Mutations in a minibinder designed against a Paenibacillus SitI3 family protein

The target was a SitI3 family protein from Paenibacillus.

Target sequence: MFYLFFLAANCPFHDVKRMVVDLLEGAEIIADSADELGLTTDAYHLTVTEGGDGVKFRSEDYRVSLDVQMWFDLYDGVDGRLNELMRFIGAVMQRHEGDCLLESNGDTAILLRKEQLVIADDSRLNGTQRFPFEHLGVSYRNDRTNVKFD

Starting binder sequence: MKFEKFYDPVGEYFIELEKEGKEYDPDNSIEIFEFMEKRLSPEDFRTFKENQKYIVREYLEYVSQ

Structure prediction before any mutation:
């Protein structure tokens, strides 16, 4: 199970990498280059990159100017991993006010911030999974993120 | 076409859906990922996971011509 988070950070990529390391105190850094940061926590593996096709496609679909991708691979059998994901996403959203998008399995938009409006939508997830949006720490509206952009 | 290498395996997936009387669900990637993991290299599967909905969109446009 994986999640893709896209952000309009609008700052040098090395500042994004520093923020991620600061927010995830105690995480093990496993890759660090000019264009990539890879690290692991107890809950997930995280790869942070600047630009790329994924950023371009989502920017076009949602008519936003995203510039960073964060790929989360959640570890099986770890209780509270979604809570940890939400806390991290919320912390990033508090530090950067730009547009952002969170997708479940690279297809289902479950969180969208566009022009300061935050929409949380878990209605399209298969099964009875409910996202723990209460751990986000950012005000949001429960609504459809709307696939009309497809 | 940016994703031409994926057209054959995507087409094969749609054939399997038709045989089972199922429709493609763009909001449920579990089944297509299980199908593709068996058919794609690890590198291509990573590309597919990142871009699945865009790959399928391109394929559907291609076959509709």

All structures and effects described here were predicted by computation and judged at the modelled interface; none was measured.

Candidate 1. The mutation p.Tyr54Leu, in helix 3 of the binder, greatly reduced predicted binding relative to the starting design. Tyr54 had lain against target Phe57, Arg58 and Asp61 and formed a hydrogen bond with Asp61. With leucine, the complex could not be modelled reliably. Leucine has neither an aromatic ring nor a hydroxyl, so hydrophobicity alone was apparently not enough for this partly charged stretch of target helix.

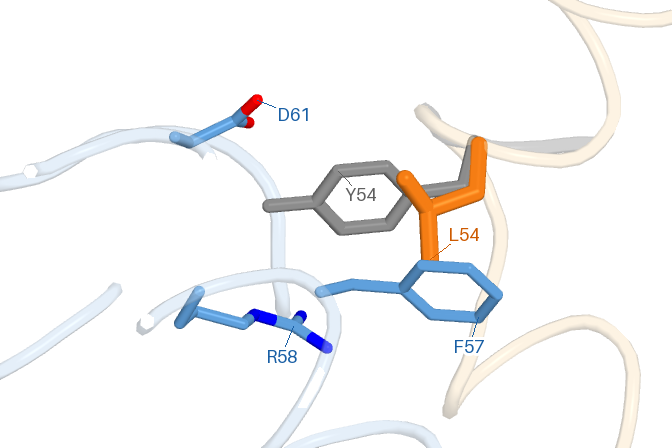
The p.Tyr54Leu variant laid onto the earlier pose, with the old side chain in gray, the new one in orange and target Phe57, Arg58 and Asp61 in blue. Only one of the repeated predictions is pictured each time, with dashes for its possible hydrogen bonds; the text counts only contacts that most of the models share.

Candidate 2. Predicted binding was essentially unchanged by p.Lys53Arg, also in helix 3. Arginine kept the lysine's salt bridge to target Glu103, added hydrogen bonds to the backbone of Gly106 and Asp107, and rested against Thr108 and Phe149. However, it also came close to the positive charge of target Arg58, and binder Ser29 lost its backbone hydrogen bond to Asp107. Gains and costs may have cancelled, and the starting design remained the running best.

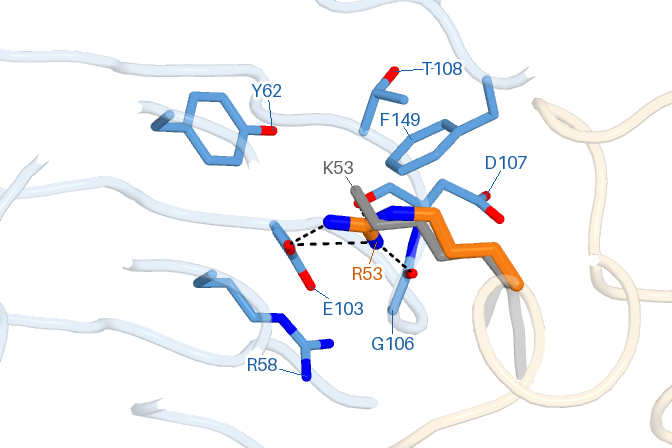
Close-up of p.Lys53Arg with target Arg58, Glu103, Gly106, Asp107, Thr108 and Phe149.

Candidate 3. With p.Glu50Ile in helix 3, predicted binding stayed about the same. Both residues touched target Trp71 and made a hydrogen bond to Arg58 through their own backbone, and isoleucine also reached Gln69. Neither of the original contacts required a carboxylate, which probably explained why a branched hydrocarbon could stand in. The mutation was not kept.

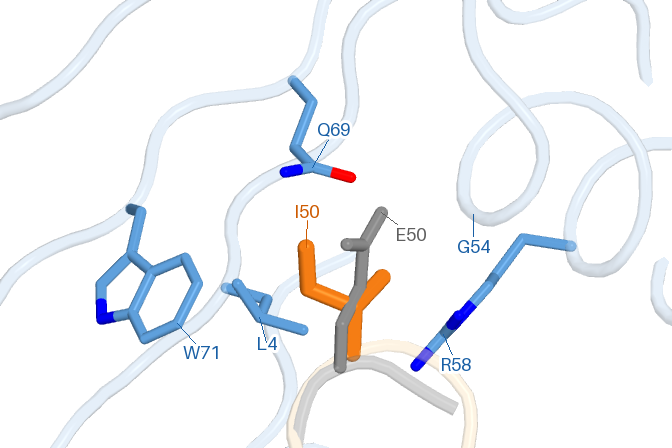
Close-up of p.Glu50Ile with target Arg58, Gln69 and Trp71.

Candidate 4. The binder loop mutation p.Asp25Glu made no appreciable difference to predicted binding. Neither acid had a persistent contact with the target, so lengthening the side chain had little to act on. Binder Asn51 came to rest on target Phe57, without evident benefit, and Asp25 was retained.

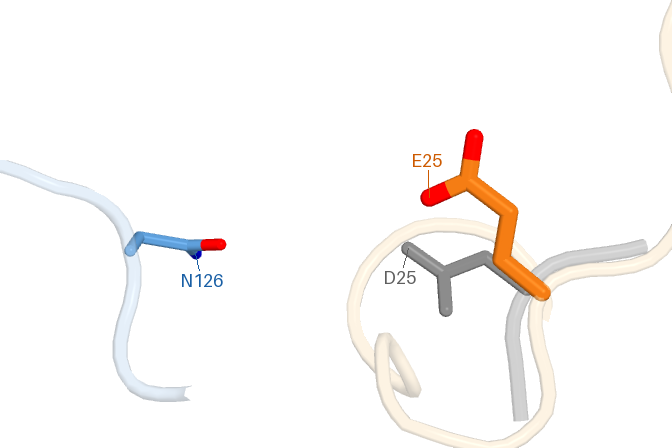
Close-up of p.Asp25Glu with target Asn126.

Candidate 5. Introducing p.Arg57Tyr into helix 3 reduced predicted binding. The arginine had formed a salt bridge with target Asp61. Tyrosine instead lay against Phe149 and Asp150 at the target's C-terminus and hydrogen-bonded to the Asp150 backbone. These contacts seemed a poor exchange for the charge pair, perhaps because chain ends tend to be mobile. Arg57 stayed.

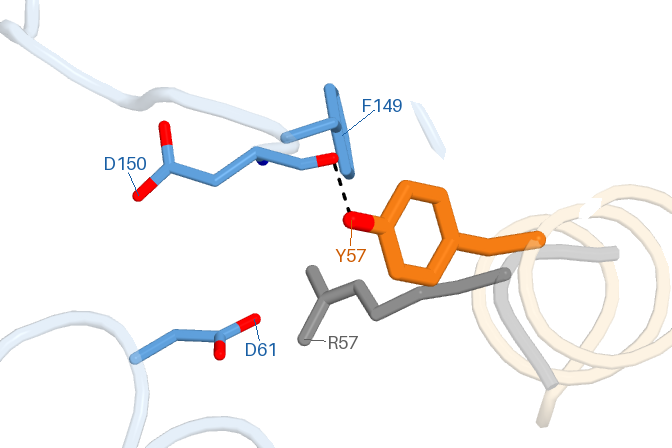
Close-up of p.Arg57Tyr with target Asp61, Phe149 and Asp150.

Candidate 6. The helix 1 mutation p.Phe14Leu improved predicted binding. Neither side chain made lasting contact with the target, but the interface shifted elsewhere. Binder Asp27 gained a hydrogen bond to target Thr108, Ser29 gained one to the backbone of target Asn105, and Asn51 settled against target Phe57, while Lys53 lost its salt bridge to target Glu103. The smaller residue may have altered how the binder's helices fitted together, although the contacts did not establish a mechanism. This candidate became the running best.

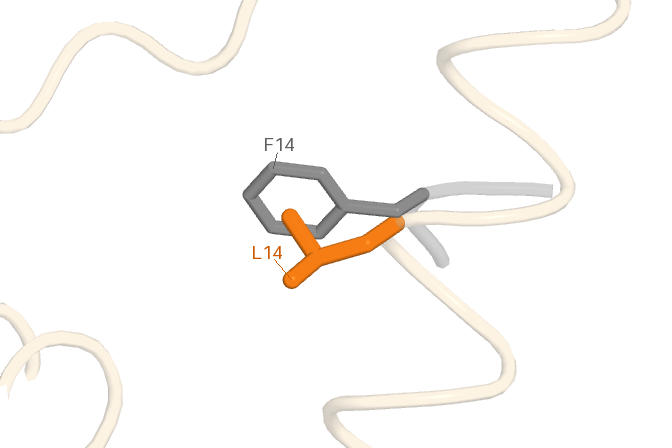
Close-up of p.Phe14Leu, with no target residue near enough to be drawn.

Candidate 7. Against the new running best, p.Lys2Tyr in the binder's N-terminal loop reduced predicted binding. Lys2 had lain against target Asp53 and formed a salt bridge with it, whereas tyrosine only grazed Asp53 and Lys56. Binder Lys53 recovered its bridge to target Glu103, but this did not offset the loss. The result suggested that the acidic Asp53 was better served by a flexible positive side chain than by a neutral ring, and Lys2 was kept.

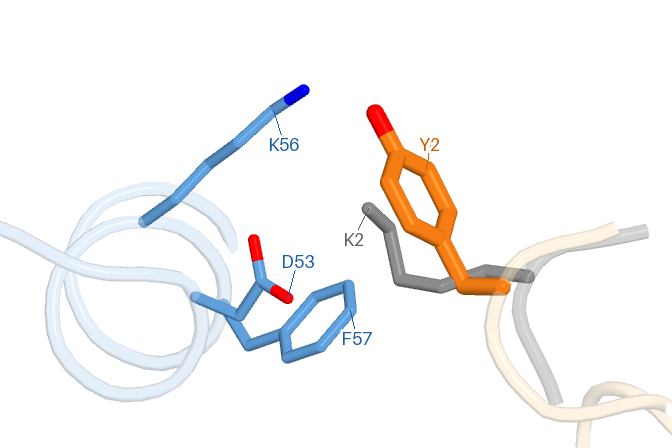
Close-up of p.Lys2Tyr with target Asp53, Lys56 and Phe57.

Candidate 8. Predicted binding improved with p.Gln52His in helix 3. Glutamine had only brushed target Asp107. Histidine fitted against Gly106 and formed hydrogen bonds with Asp107 and with the backbone of Asn105 and Gly106. A rigid imidazole, able to donate and accept hydrogen bonds, plausibly suited a loop in which glycine leaves the backbone exposed. Binder Glu50 and Asn51 also gained hydrogen bonds to target Gln69 and Arg58, respectively. In exchange, binder Ser29 lost its backbone-mediated bonds with Asn105 and Asp107, and binder Asp27 moved near the like-charged Asp107. The design carrying Leu14 and His52 became the running best.

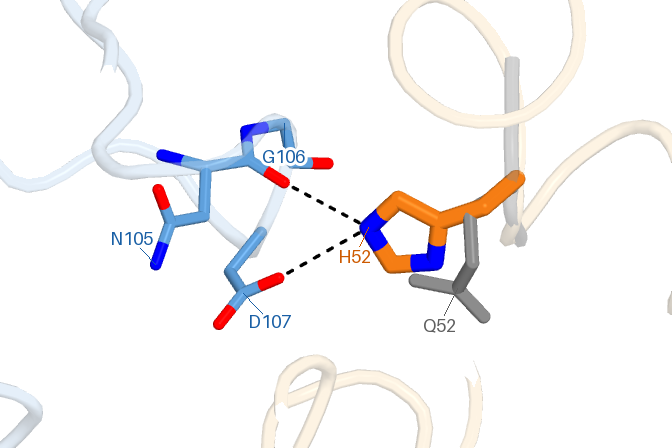
Close-up of p.Gln52His with target Asn105, Gly106 and Asp107.

Candidate 9. A large reduction in predicted binding followed p.Ser29Arg in helix 2. Serine had hydrogen-bonded to target Asp107, and arginine formed a salt bridge with that residue while leaning on Asn105. Yet binder Asp27 lost its hydrogen bond to the target Thr108 backbone, and binder Phe33 lost contact with Asn105. The long side chain probably disturbed the fit of its neighbours against the target loop, at a cost that the new charge pair could not repay. It was discarded.

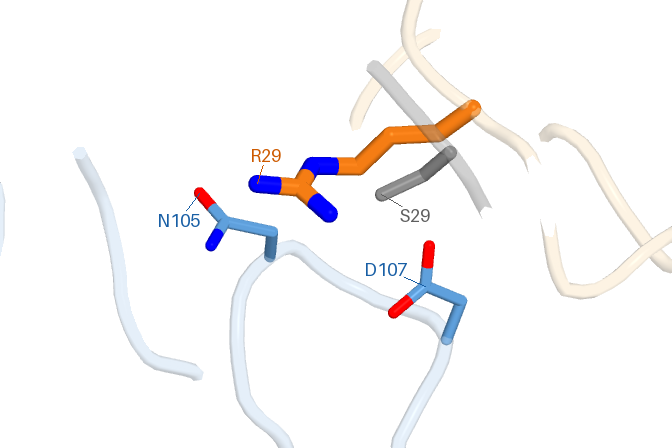
Close-up of p.Ser29Arg with target Asn105 and Asp107.

Candidate 10. The charge reversal p.Arg46Glu, in helix 3, sharply reduced predicted binding. In the running best, Arg46 lay on target Trp71 and formed a salt bridge with Asp73, both on the target's strands. The glutamate variant yielded no dependable binding arrangement. An acid would be expected to repel Asp73 and to pair less well than a cation with the electron-rich face of tryptophan. Arg46 remained.

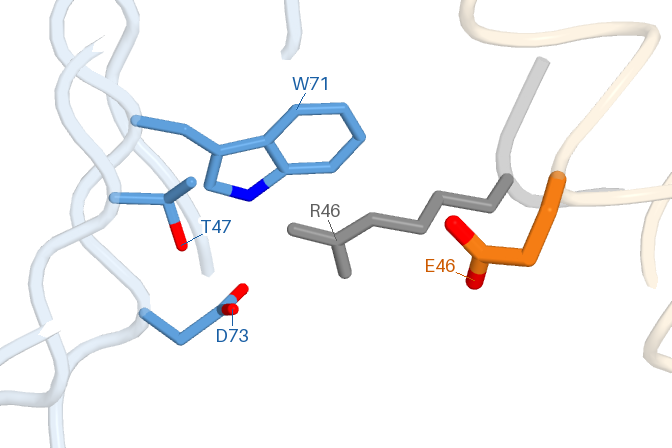
The p.Arg46Glu variant laid onto the earlier pose, with target Thr47, Trp71 and Asp73.

Candidate 11. The helix 3 mutation p.Lys53Gln left predicted binding essentially unchanged. By this stage the lysine simply rested against target Asp107; glutamine did likewise and added a hydrogen bond to Thr108. Binder Arg46 lost its salt bridge to target Asp73, with no clear net penalty. Together with the earlier arginine variant, this suggested that position 53 tolerated long polar residues, charged or not. The mutation was not carried forward.

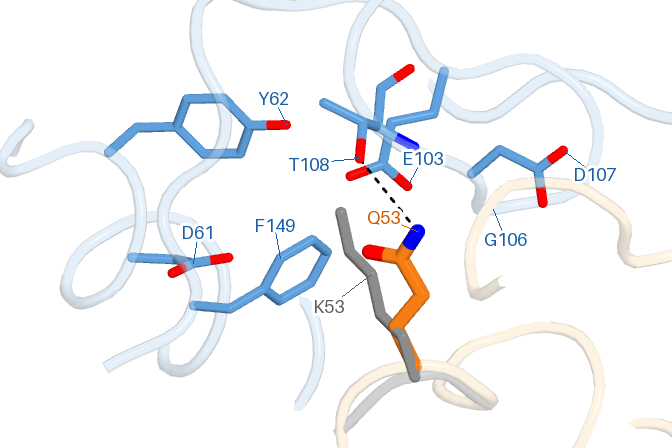
Close-up of p.Lys53Gln with target Glu103, Gly106, Asp107 and Thr108.

Candidate 12. Predicted binding was reduced by p.Tyr54Asn in helix 3. Asparagine still touched target Phe57 but gave up the tyrosine's contacts with Arg58 and Asp61, including the hydrogen bond. Binder Glu50 traded its bond to target Gln69 for contacts with Gly54, and binder Asp27 lost its bond to the Thr108 backbone. Since a hydrophobic and a polar replacement had both fallen short, the site appeared to favor tyrosine's combination of reach, flat surface and terminal hydroxyl. Tyr54 was retained.

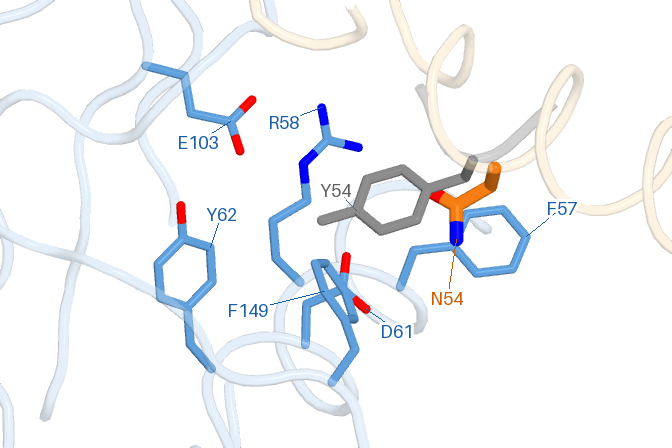
Close-up of p.Tyr54Asn with target Phe57, Arg58 and Asp61.

Candidate 13. With p.Ser29Asn in helix 2, predicted binding was greatly reduced. Asparagine preserved the hydrogen bond to target Asp107 and added one to the Asn105 backbone. Binder Asp27, however, lost both its bond to the Thr108 backbone and its salt bridge to target Arg124. Like arginine, asparagine had made good local contacts while unsettling Asp27, which suggested that there was little room for anything larger than serine. The running best stood.

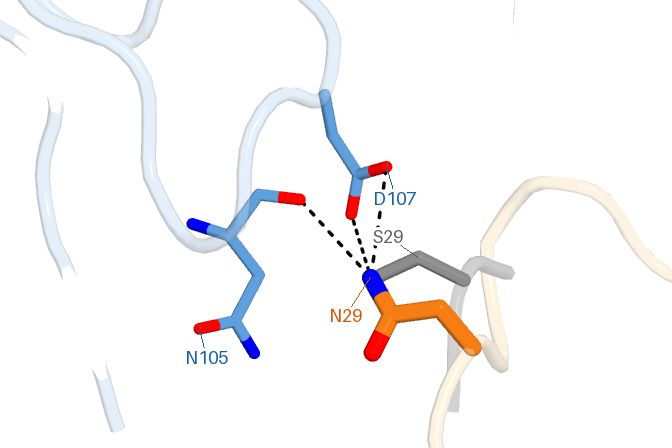
Close-up of p.Ser29Asn with target Asn105 and Asp107.

Candidate 14. Little changed in predicted binding with p.Asn51Leu in helix 3. Asparagine had touched target Phe57 and hydrogen-bonded to Arg58, whereas leucine lay against Asp53. Meanwhile, binder Lys2 gained contact with target Phe57, and binder Glu50 settled on target Gly54 and bonded to its backbone. These adjustments along the same target helix may have made up for the lost contacts. Asn51 was left in place.

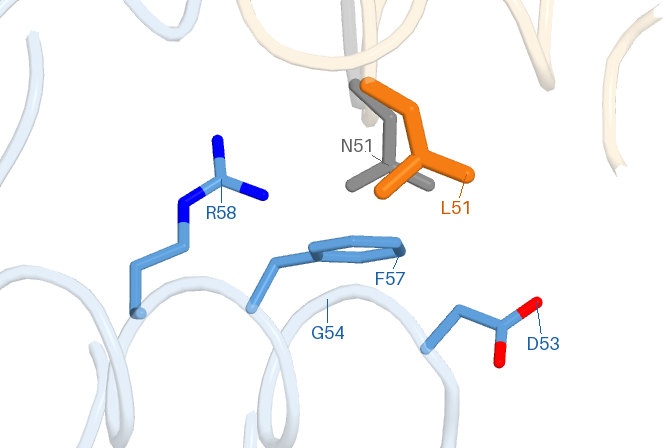
Close-up of p.Asn51Leu with target Asp53, Gly54, Phe57 and Arg58.

Candidate 15. The binder loop mutation p.Asn28Asp reduced predicted binding severely, and no convincing model of the complex emerged. Asn28 had made only glancing contact with target Asp107, too little to explain the size of the effect. One possibility was electrostatic: binder Asp27 already lay near Asp107, and a second acid may have concentrated too much negative charge there. The mutation was dropped.

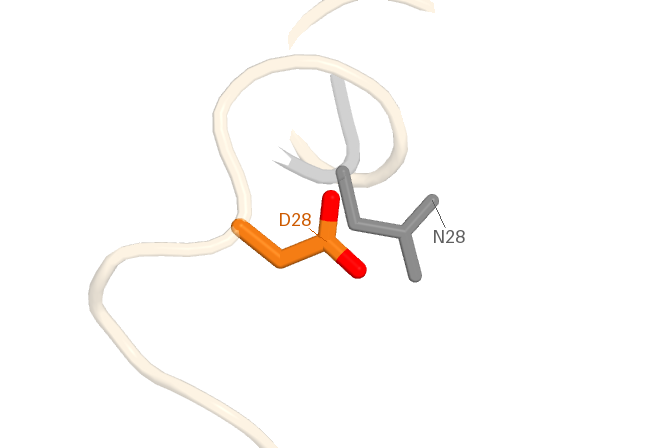
The p.Asn28Asp variant laid onto the earlier pose, with no target residue near enough to be drawn.

Candidate 16. Placing an aromatic residue in helix 3 through p.Arg46Trp reduced predicted binding. Tryptophan maintained contact with target Trp71 but could not form the salt bridge to Asp73. The neutral ring cost less than glutamate had, consistent with a preference for positive charge at this site. Because candidate 11 had lost the same bridge without a net penalty, arginine's interaction with the Trp71 ring may also have mattered. Arg46 was kept.

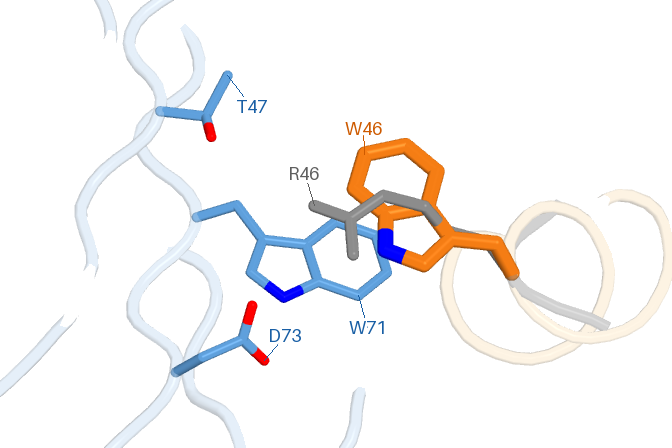
Close-up of p.Arg46Trp with target Thr47, Trp71 and Asp73.

Candidate 17. The helix 2 mutation p.Phe33Ile greatly reduced predicted binding. Phe33 had lain against target Phe2 and Asn105, spanning a strand and the neighbouring loop. With isoleucine, the binder could not be placed on the target with confidence. The shorter, branched side chain probably could not reproduce the ring's reach or its aromatic contact with Phe2, and it was not adopted.

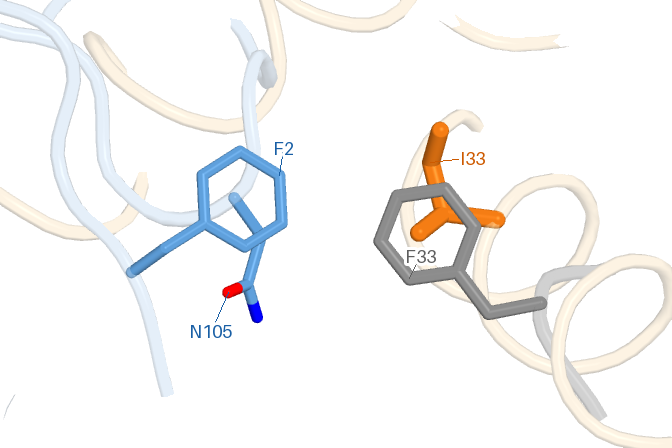
The p.Phe33Ile variant laid onto the earlier pose, with target Phe2 and Asn105.

The best design overall was candidate 8, which carried p.Phe14Leu and p.Gln52His. Its predicted binding was greatly improved over the starting design, and its interface was modelled with confidence.

Final binder sequence: MKFEKFYDPVGEYLIELEKEGKEYDPDNSIEIFEFMEKRLSPEDFRTFKENHKYIVREYLEYVSQ

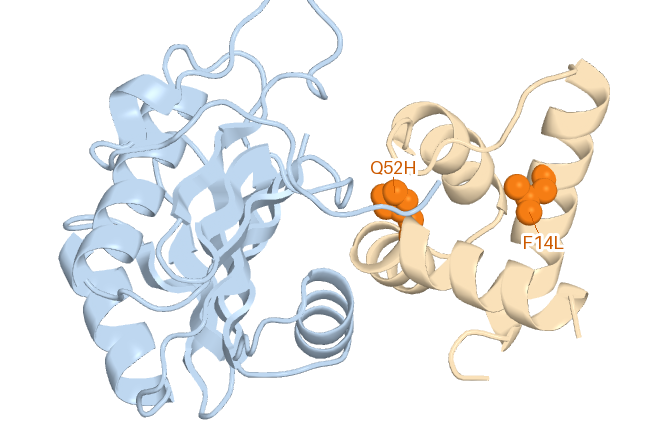
The final complex, with the target in pale blue, the binder in pale orange and the side chains that differ from the start as orange spheres.

For this target, the predictions favored aromatic residues at binder positions 33 and 54: phenylalanine against target Phe2 and Asn105, and tyrosine across target Phe57, Arg58 and Asp61. They also favored positive side chains facing the target's acids, with Lys2 at Asp53, Arg57 at Asp61, and Arg46 at Asp73 and the adjacent Trp71.

Along the target loop from Asn105 to Thr108, close polar fit appeared to count most. The models preferred histidine at binder position 52, a small serine at 29 and a neutral asparagine at 28. Binder Asp27 was never mutated, but several poorer candidates had disturbed its contacts with target Thr108 or Arg124. Away from the interface, leucine was preferred to phenylalanine at binder position 14, while positions 25, 50, 51 and 53 tolerated the replacements tried.

The changes to avoid, according to the predictions, were smaller residues in place of Phe33 or Tyr54, larger residues at binder position 29, acids at 28 or 46, and aromatic rings in place of the charges at 2, 46 or 57.